# Nanobody design against a Flavobacteriales HMA domain-containing protein

The target is an HMA domain-containing protein from a Flavobacteriales bacterium.

Target sequence: MFSRLFHKGVWIALVLCSTVPVAAQEGRHQVQAVVDGVRSPQHAHQAAVLIRQLPGVDMGRVDHNTRNLLLHLDPASPVTQAQLEQVIAPLGMSLRCYRRGPIDGTPFRHLDPRTCGQAPADR

Starting nanobody, numbered sequentially along the chain: EVQLVESGGGLVQAGGSLRLFCAASGFSISSYSMAWLRQAPGKRREWVALILSSGVIIYADSVKDRFTISRDNAKNTVSLQMNSLKPEDTAIYFCARVNPDGDRLWGQGTQVTVSS

Computed backbone of the complex, before any changes:
Amino acid sequence: MFSRLFHKGVWIALVLCSTVPVAAQEGRHQVQAVVDGVRSPQHAHQAAVLIRQLPGVDMGRVDHNTRNLLLHLDPASPVTQAQLEQVIAPLGMSLRCYRRGPIDGTPFRHLDPRTCGQAPADR
Amino acid sequence: EVQLVESGGGLVQAGGSLRLFCAASGFSISSYSMAWLRQAPGKRREWVALILSSGVIIYADSVKDRFTISRDNAKNTVSLQMNSLKPEDTAIYFCARVNPDGDRLWGQGTQVTVSS
Repeated sequence: MFSRLFHKGVWIALVLCSTVPVAAQEGRHQVQAVVDGVRSPQHAHQAAVLIRQLPGVDMGRVDHNTRNLLLHLDPASPVTQAQLEQVIAPLGMSLRCYRRGPIDGTPFRHLDPRTCGQAPADR
Repeated sequence: EVQLVESGGGLVQAGGSLRLFCAASGFSISSYSMAWLRQAPGKRREWVALILSSGVIIYADSVKDRFTISRDNAKNTVSLQMNSLKPEDTAIYFCARVNPDGDRLWGQGTQVTVSS
């Protein structure tokens, strides 16, 4: 019967199916931005909770110390910078240096809030 | 038992208006983010409108300025007012509760058909 030969192959395939598929990770996008107006870790957490509820977002962080926002989201997610700003504006927050692109395995680097989005002559 | 039941769908001429309702039972809508999504024939379900638990409202670009999401905590309902309807708005419309972790509870849907 096919079931005995299929059983060996199915075991290997079931193990692969129980892990996060490579295609799902390759298909994800990342958003990175600087968040202005974050006053504390609790305040940052409030923003992150709301952001995680947006369409297609599967990870969202706001860091009080680095003032960086990081999202992982579906490439088809319709979420825009303007919508993210609408979500966090009631908390007194805003975004700078917004960028969105595919997750490609490049090591993560924080945006520098002091230089991001500011004219170099601003002294 | 936690349930969402959509109603108010029907046939309407292009340029017309329709109001959808979502009745929630088994939980208070005031405690959750609530959404409307739609699925046209042969297409994936797409996001239409979201009202966060904070009260912030976000629309898909395709419906912005034509559709209005609202909630009535006293009646435990979410509504979608749809104005200036177009044939491309034809779909099954679903109400959803959005949990804090992003998981969603769905209703059965209500059909909206916009004739040209």

All structures and binding outcomes here are computed predictions, not measurements.

## 1. S33A and S54M

With S33A and S54M, predicted binding is far weaker than for the starting sequence, which remains the working design. Binder S33, in CDR1, hydrogen-bonds to target Q53, while S54, in CDR2, has no stable contact. Alanine removes the bonding hydroxyl, a plausible cost, but the variant has no reliable pose and methionine may share the blame.

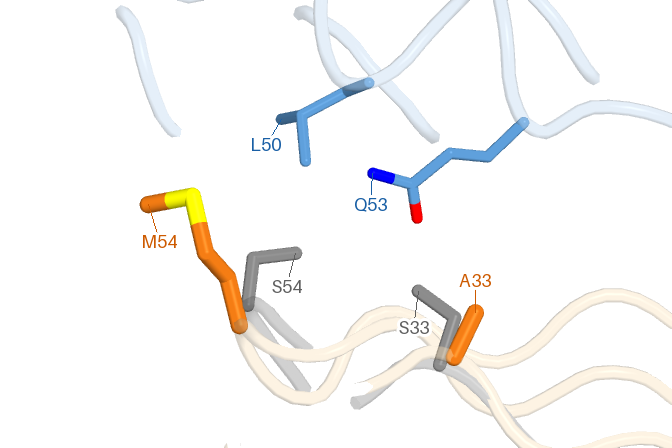
S33A and S54M overlaid on the earlier pose near target L50 and Q53, with old side chains gray, new ones orange and target residues blue. Here and below, any dashes link polar atoms that lie close in one sampled model; only those that persist from model to model count as bonds in the text.

## 2. V56Y, I58Q and P100E

Consider V56Y, I58Q and P100E, which together are predicted to worsen binding. In CDR2, tyrosine 56 trades valine's contact with target P90 for L54 and V87, keeping Q86. Glutamine 58 hydrogen-bonds to target Q83 where isoleucine packed, and CDR3 glutamate 100 rests against target V49. The new contacts may not repay the lost nonpolar packing, and the set is dropped.

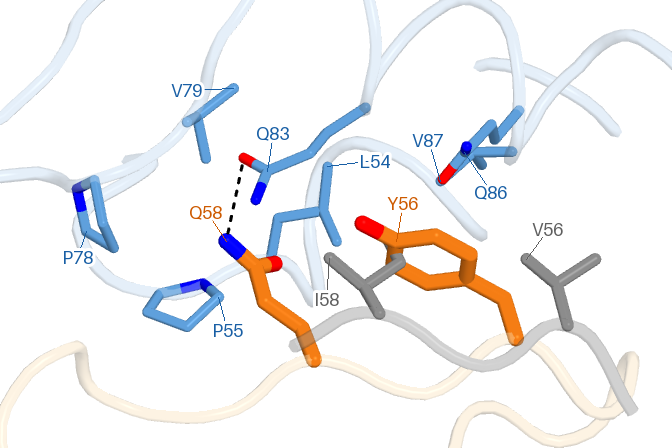
V56Y and I58Q among target L54, Q83, Q86 and V87.

## 3. Y59S and P100I

When it comes to Y59S with P100I, modelled binding gets worse. The backbone of CDR2 residue Y59 bonds to target Q83 in the working design, and P100 only grazes target V49 and Q53. Either substitution could alter its loop's shape, but the variant's placement is too uncertain to tell. Neither is kept.

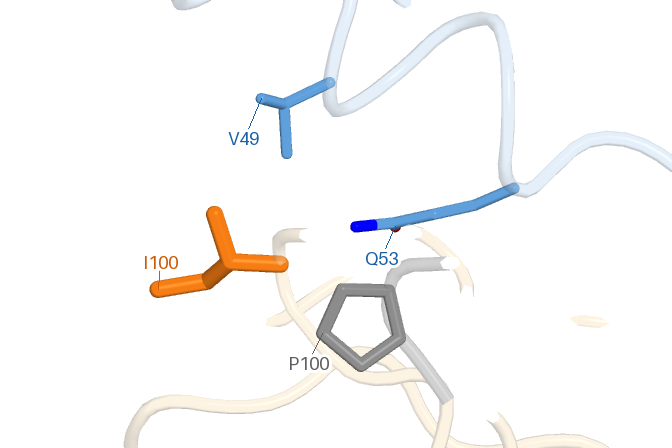
P100I beside target V49 and Q53.

## 4. P100T and R104W

P100T and R104W leave the binder's predicted hold much looser. Both CDR3 positions start with marginal contacts, R104 skimming target Q53, L54 and P55. Losing proline's rigidity or trading a flexible charge for a bulky ring could disturb the loop, though no dependable pose shows how. The working design stands.

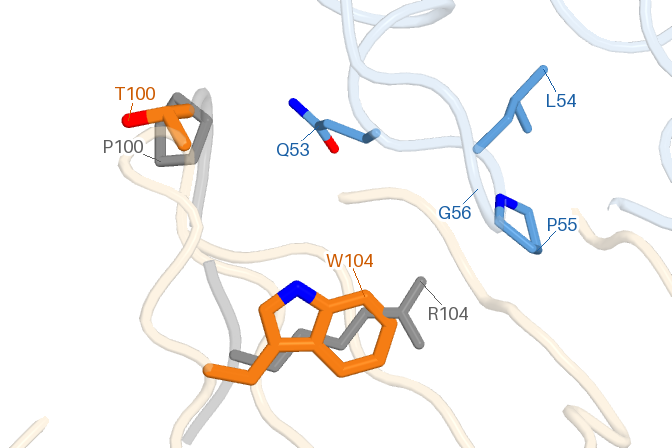
P100T and R104W overlaid on the earlier pose near target Q53, L54 and P55.

## 5. I58W

For I58W, the computed verdict is strongly detrimental. Isoleucine packs against Q83 on a target helix, whereas tryptophan yields no credible pose. This lone substitution suggests that there is too little room for a large ring, and isoleucine stays.

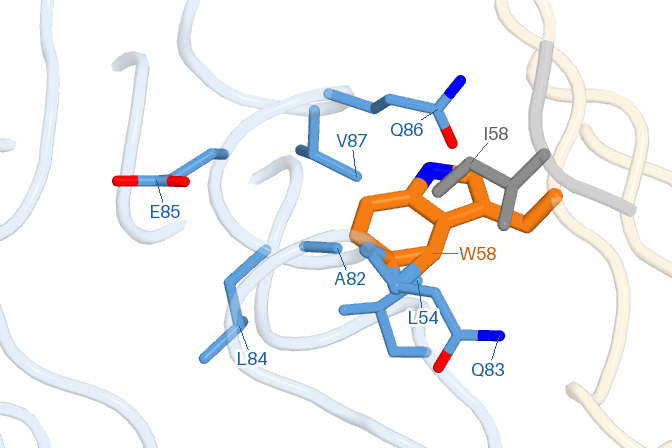
I58W near target L54, Q83, Q86 and V87.

## 6. I57Y

With I57Y, predicted binding is essentially unchanged. The pose shifts, but both old and new residues at this CDR2 position only brush target Q86. Such slight contact may explain why the ring is tolerated. It is not adopted.

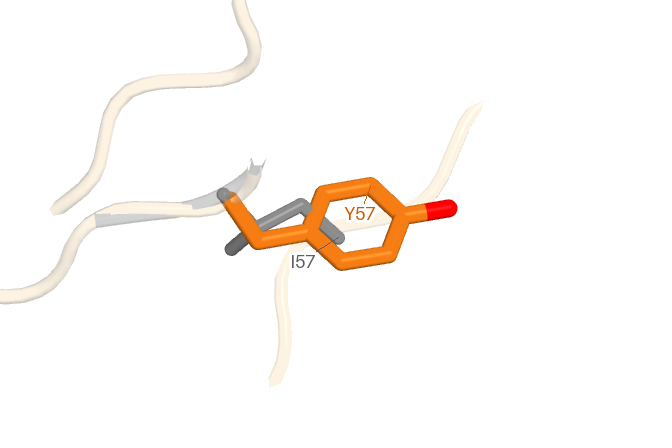
I57Y with the old binder overlaid on the new pose, and no target residue close enough to draw.

## 7. L52F

Consider L52F, which is predicted to improve binding. Leucine at this CDR2 position packs against target V87, while phenylalanine keeps that contact and also reaches target L50, Q53 and L54. The broader ring appears to cover a largely hydrophobic patch spanning two helical stretches. This variant becomes the working design.

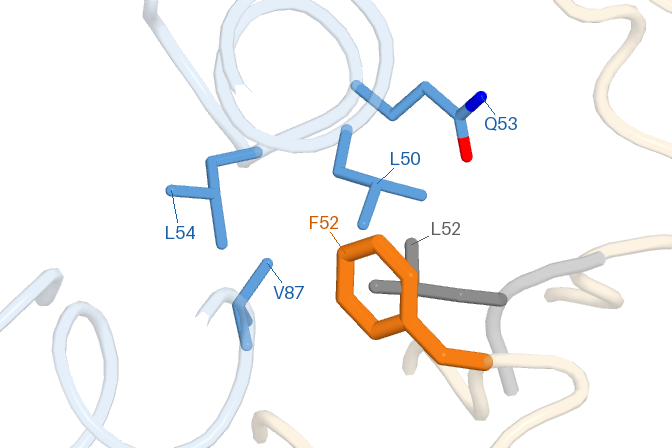
L52F against target L50, Q53, L54 and V87.

## 8. S54T and D101F

As for S54T with D101F, modelled binding gets better. Binder S54 only grazes target P90, but threonine packs against target L50, plausibly helped by its extra methyl. In CDR3, D101 has no stable contact and phenylalanine just brushes target R52. Binder F52 meanwhile loses its contact with target Q53. The credit cannot be divided, and both substitutions carry forward.

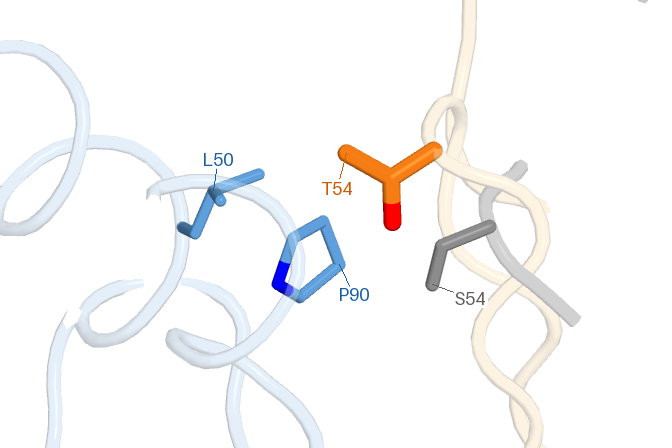
S54T near target L50 and P90.

## 9. F52R

F52R leaves the predicted hold far looser than in the working design. Phenylalanine lies against target L50, L54 and V87, and arginine gives no trustworthy pose. A charge is probably costly to bury among these aliphatic side chains, so F52 stays.

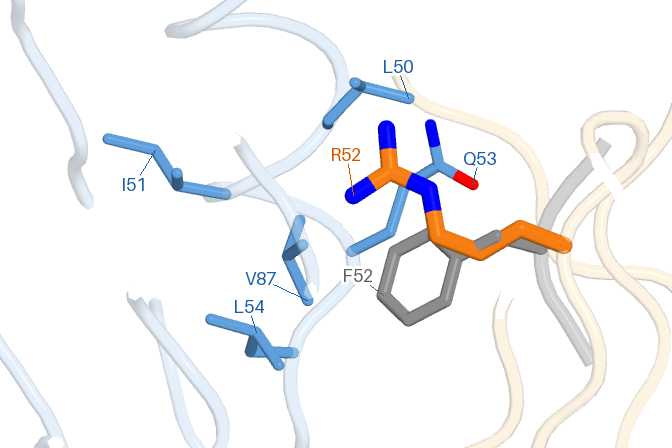
F52R overlaid on the earlier pose near target L50, L54 and V87.

## 10. Y59V

For Y59V, the computed verdict is detrimental. The backbone hydrogen bond from binder residue 59 to target Q83 fades to a glancing contact. Valine has the same backbone groups, so the effect is presumably indirect, perhaps through the way tyrosine supports CDR2. Y59 is retained.

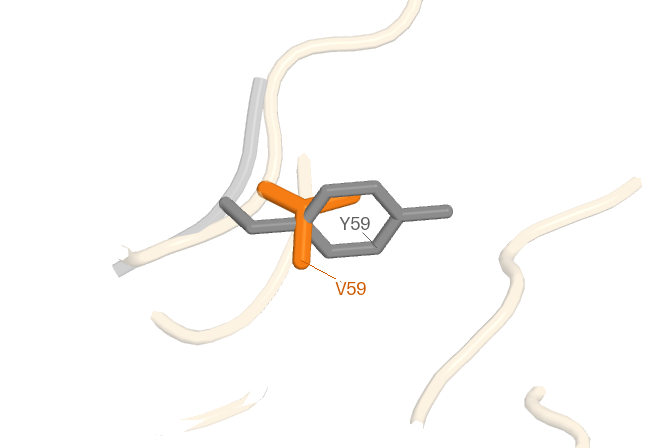
Y59V, with no target residue close enough to draw.

## 11. L50F and F52E

With L50F and F52E, predicted binding is sharply weakened, and no reliable pose emerges. Binder L50, in CDR2, lies at the fringe of target Q53, L54 and P55. Glutamate replaces the ring on the hydrophobic patch with a charge, echoing F52R, although extra bulk at 50 may also contribute. Both are discarded.

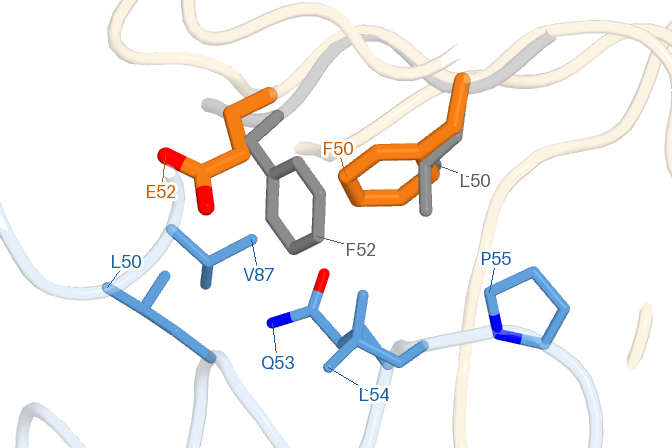
L50F and F52E overlaid on the earlier pose near target L50, Q53, L54, P55 and V87.

## 12. L50F, S53Q and I58D

Consider L50F, S53Q and I58D, which are expected to worsen binding greatly. Binder S53, in CDR2, only brushes target L50. The variant enlarges two lightly contacting side chains and puts a charge where I58 packs against target Q83. With its placement uncertain, no single cause can be identified, and none of the three is kept.

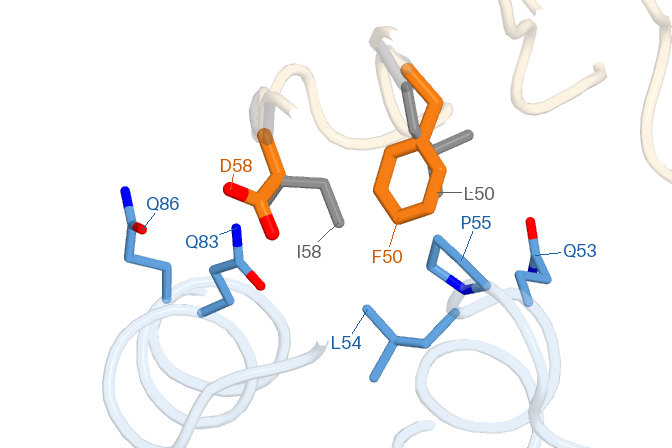
L50F and I58D overlaid on the earlier pose near target Q53, L54, P55 and Q83.

## 13. S33G and L50V

Turning to S33G with L50V, modelled binding gets much worse, with no dependable pose. Glycine cannot make serine's side-chain bond to target Q53, and valine shortens binder residue 50 beside target L54 and P55. The result fits a role for the S33 hydroxyl without isolating it. The working design is unchanged.

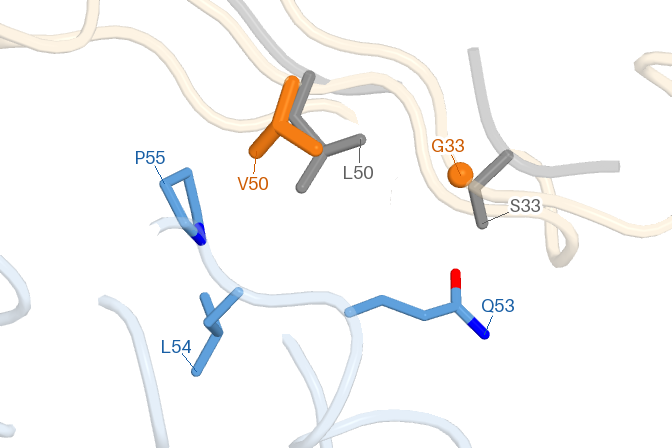
S33G and L50V beside target Q53, L54 and P55.

## 14. I58V

I58V leaves the predicted hold looser. Valine still packs against target Q83 and adds Q86, while binder F52 regains target Q53, so the contacts do not explain the decline. The shorter side chain may simply fill the space less well. Isoleucine stays.

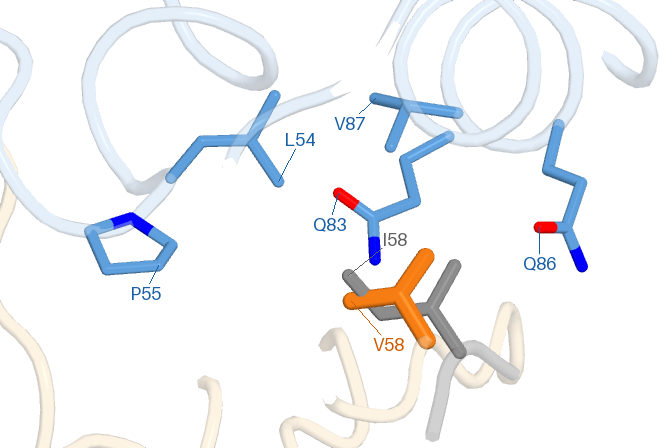
I58V near target Q83, Q86 and V87.

## 15. S33D and V56I

For S33D with V56I, the computed verdict is severely detrimental. Aspartate puts a charge at the hydrogen bond to target Q53, and isoleucine adds bulk where V56 packs against target Q86, V87 and P90. Either could spoil the fit, but there is no credible pose to inspect. The pair is set aside.

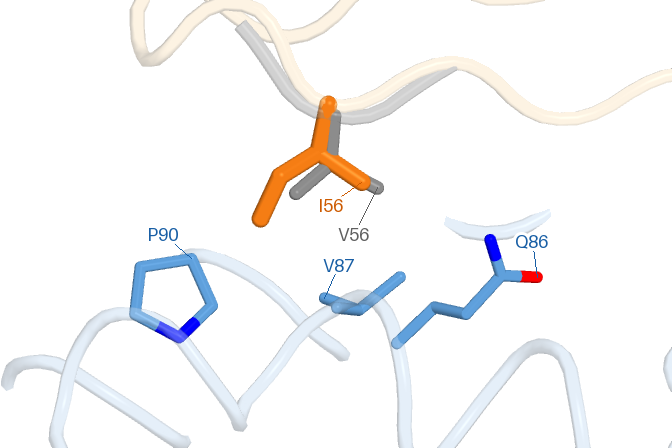
V56I overlaid on the earlier pose near target Q86, V87 and P90.

## 16. I58Y

With I58Y, predicted binding is greatly weakened. Isoleucine's packing against target Q83 gives way to an uncertain placement, as it does with tryptophan. Two separate aromatic substitutions now point to a size or shape limit here, and the working design stands.

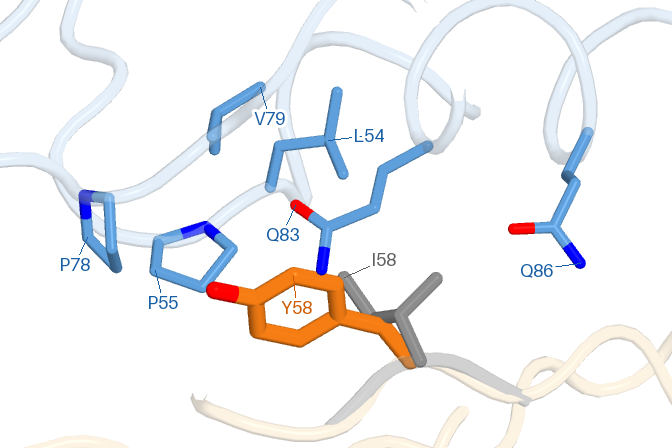
I58Y overlaid on the earlier pose near target L54, P55, P78 and Q83.

## 17. S53T, I58L and P100S

Consider S53T, I58L and P100S, which together are predicted to improve binding. Threonine 53 brushes target L50 as serine did, and leucine 58 preserves the packing against target Q83 with a side chain of the same size. P100 packs against target V49 and Q53 in the working design, and serine keeps only V49. Binder Y59 also loses its backbone bond to target Q83. These contacts do not account for the gain, which belongs to the set as a whole. All three carry forward.

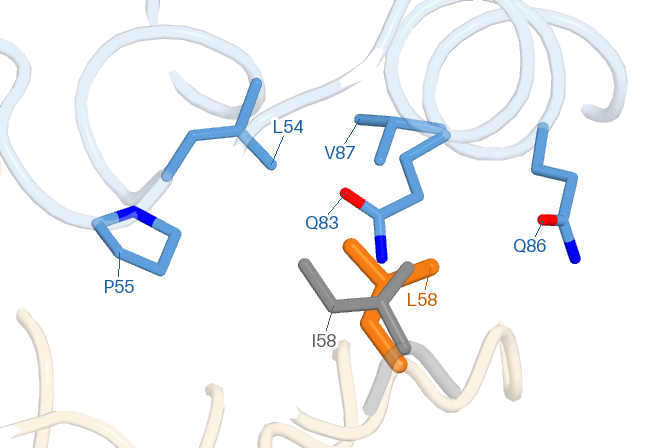
I58L near target L54, Q83, Q86 and V87.

## The resulting design

The best design carries L52F, S53T, S54T, I58L, P100S and D101F. It has a confidently modelled interface and is predicted to bind far better than the start.

Final sequence: EVQLVESGGGLVQAGGSLRLFCAASGFSISSYSMAWLRQAPGKRREWVALIFTTGVILYADSVKDRFTISRDNAKNTVSLQMNSLKPEDTAIYFCARVNSFGDRLWGQGTQVTVSS

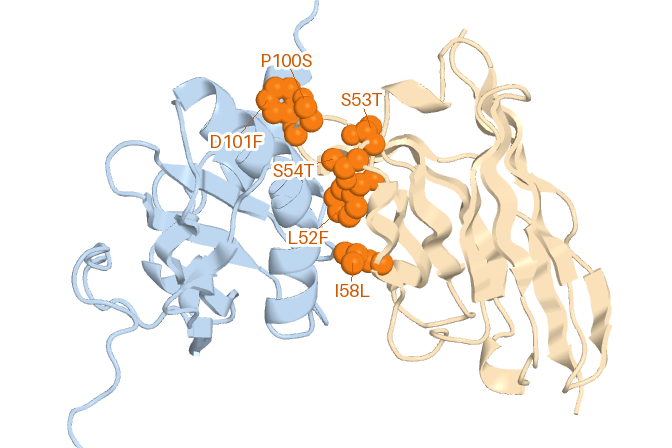
The final complex, with the target pale blue, the binder pale orange and side chains that differ from the start as orange spheres.

## What this target wants

The predictions favor nonpolar packing from CDR2, led by an aromatic residue at binder position 52. In the final model, F52 covers target L50, Q53, L54 and V87, and L52F is the only substitution shown to help by itself. Position 58 suits a medium aliphatic side chain, isoleucine or leucine, against target Q83. The compact T54 and V56 both meet target P90, with V56 also on Q86, while framework W47 lies against target loop residues P55 and P78.

Target Q53 is the polar focus. It hydrogen-bonds to binder S33, bonds through its backbone to R104 and packs against V98. Nearby, the small S100 rests on target V49.

The predictions argue against charge at binder position 52, aromatics or the shorter valine at 58, and valine in place of Y59, even though that residue's backbone bond appears dispensable. They also favor keeping binder S33, L50 and V56, although every substitution there comes with others, so that evidence is less direct.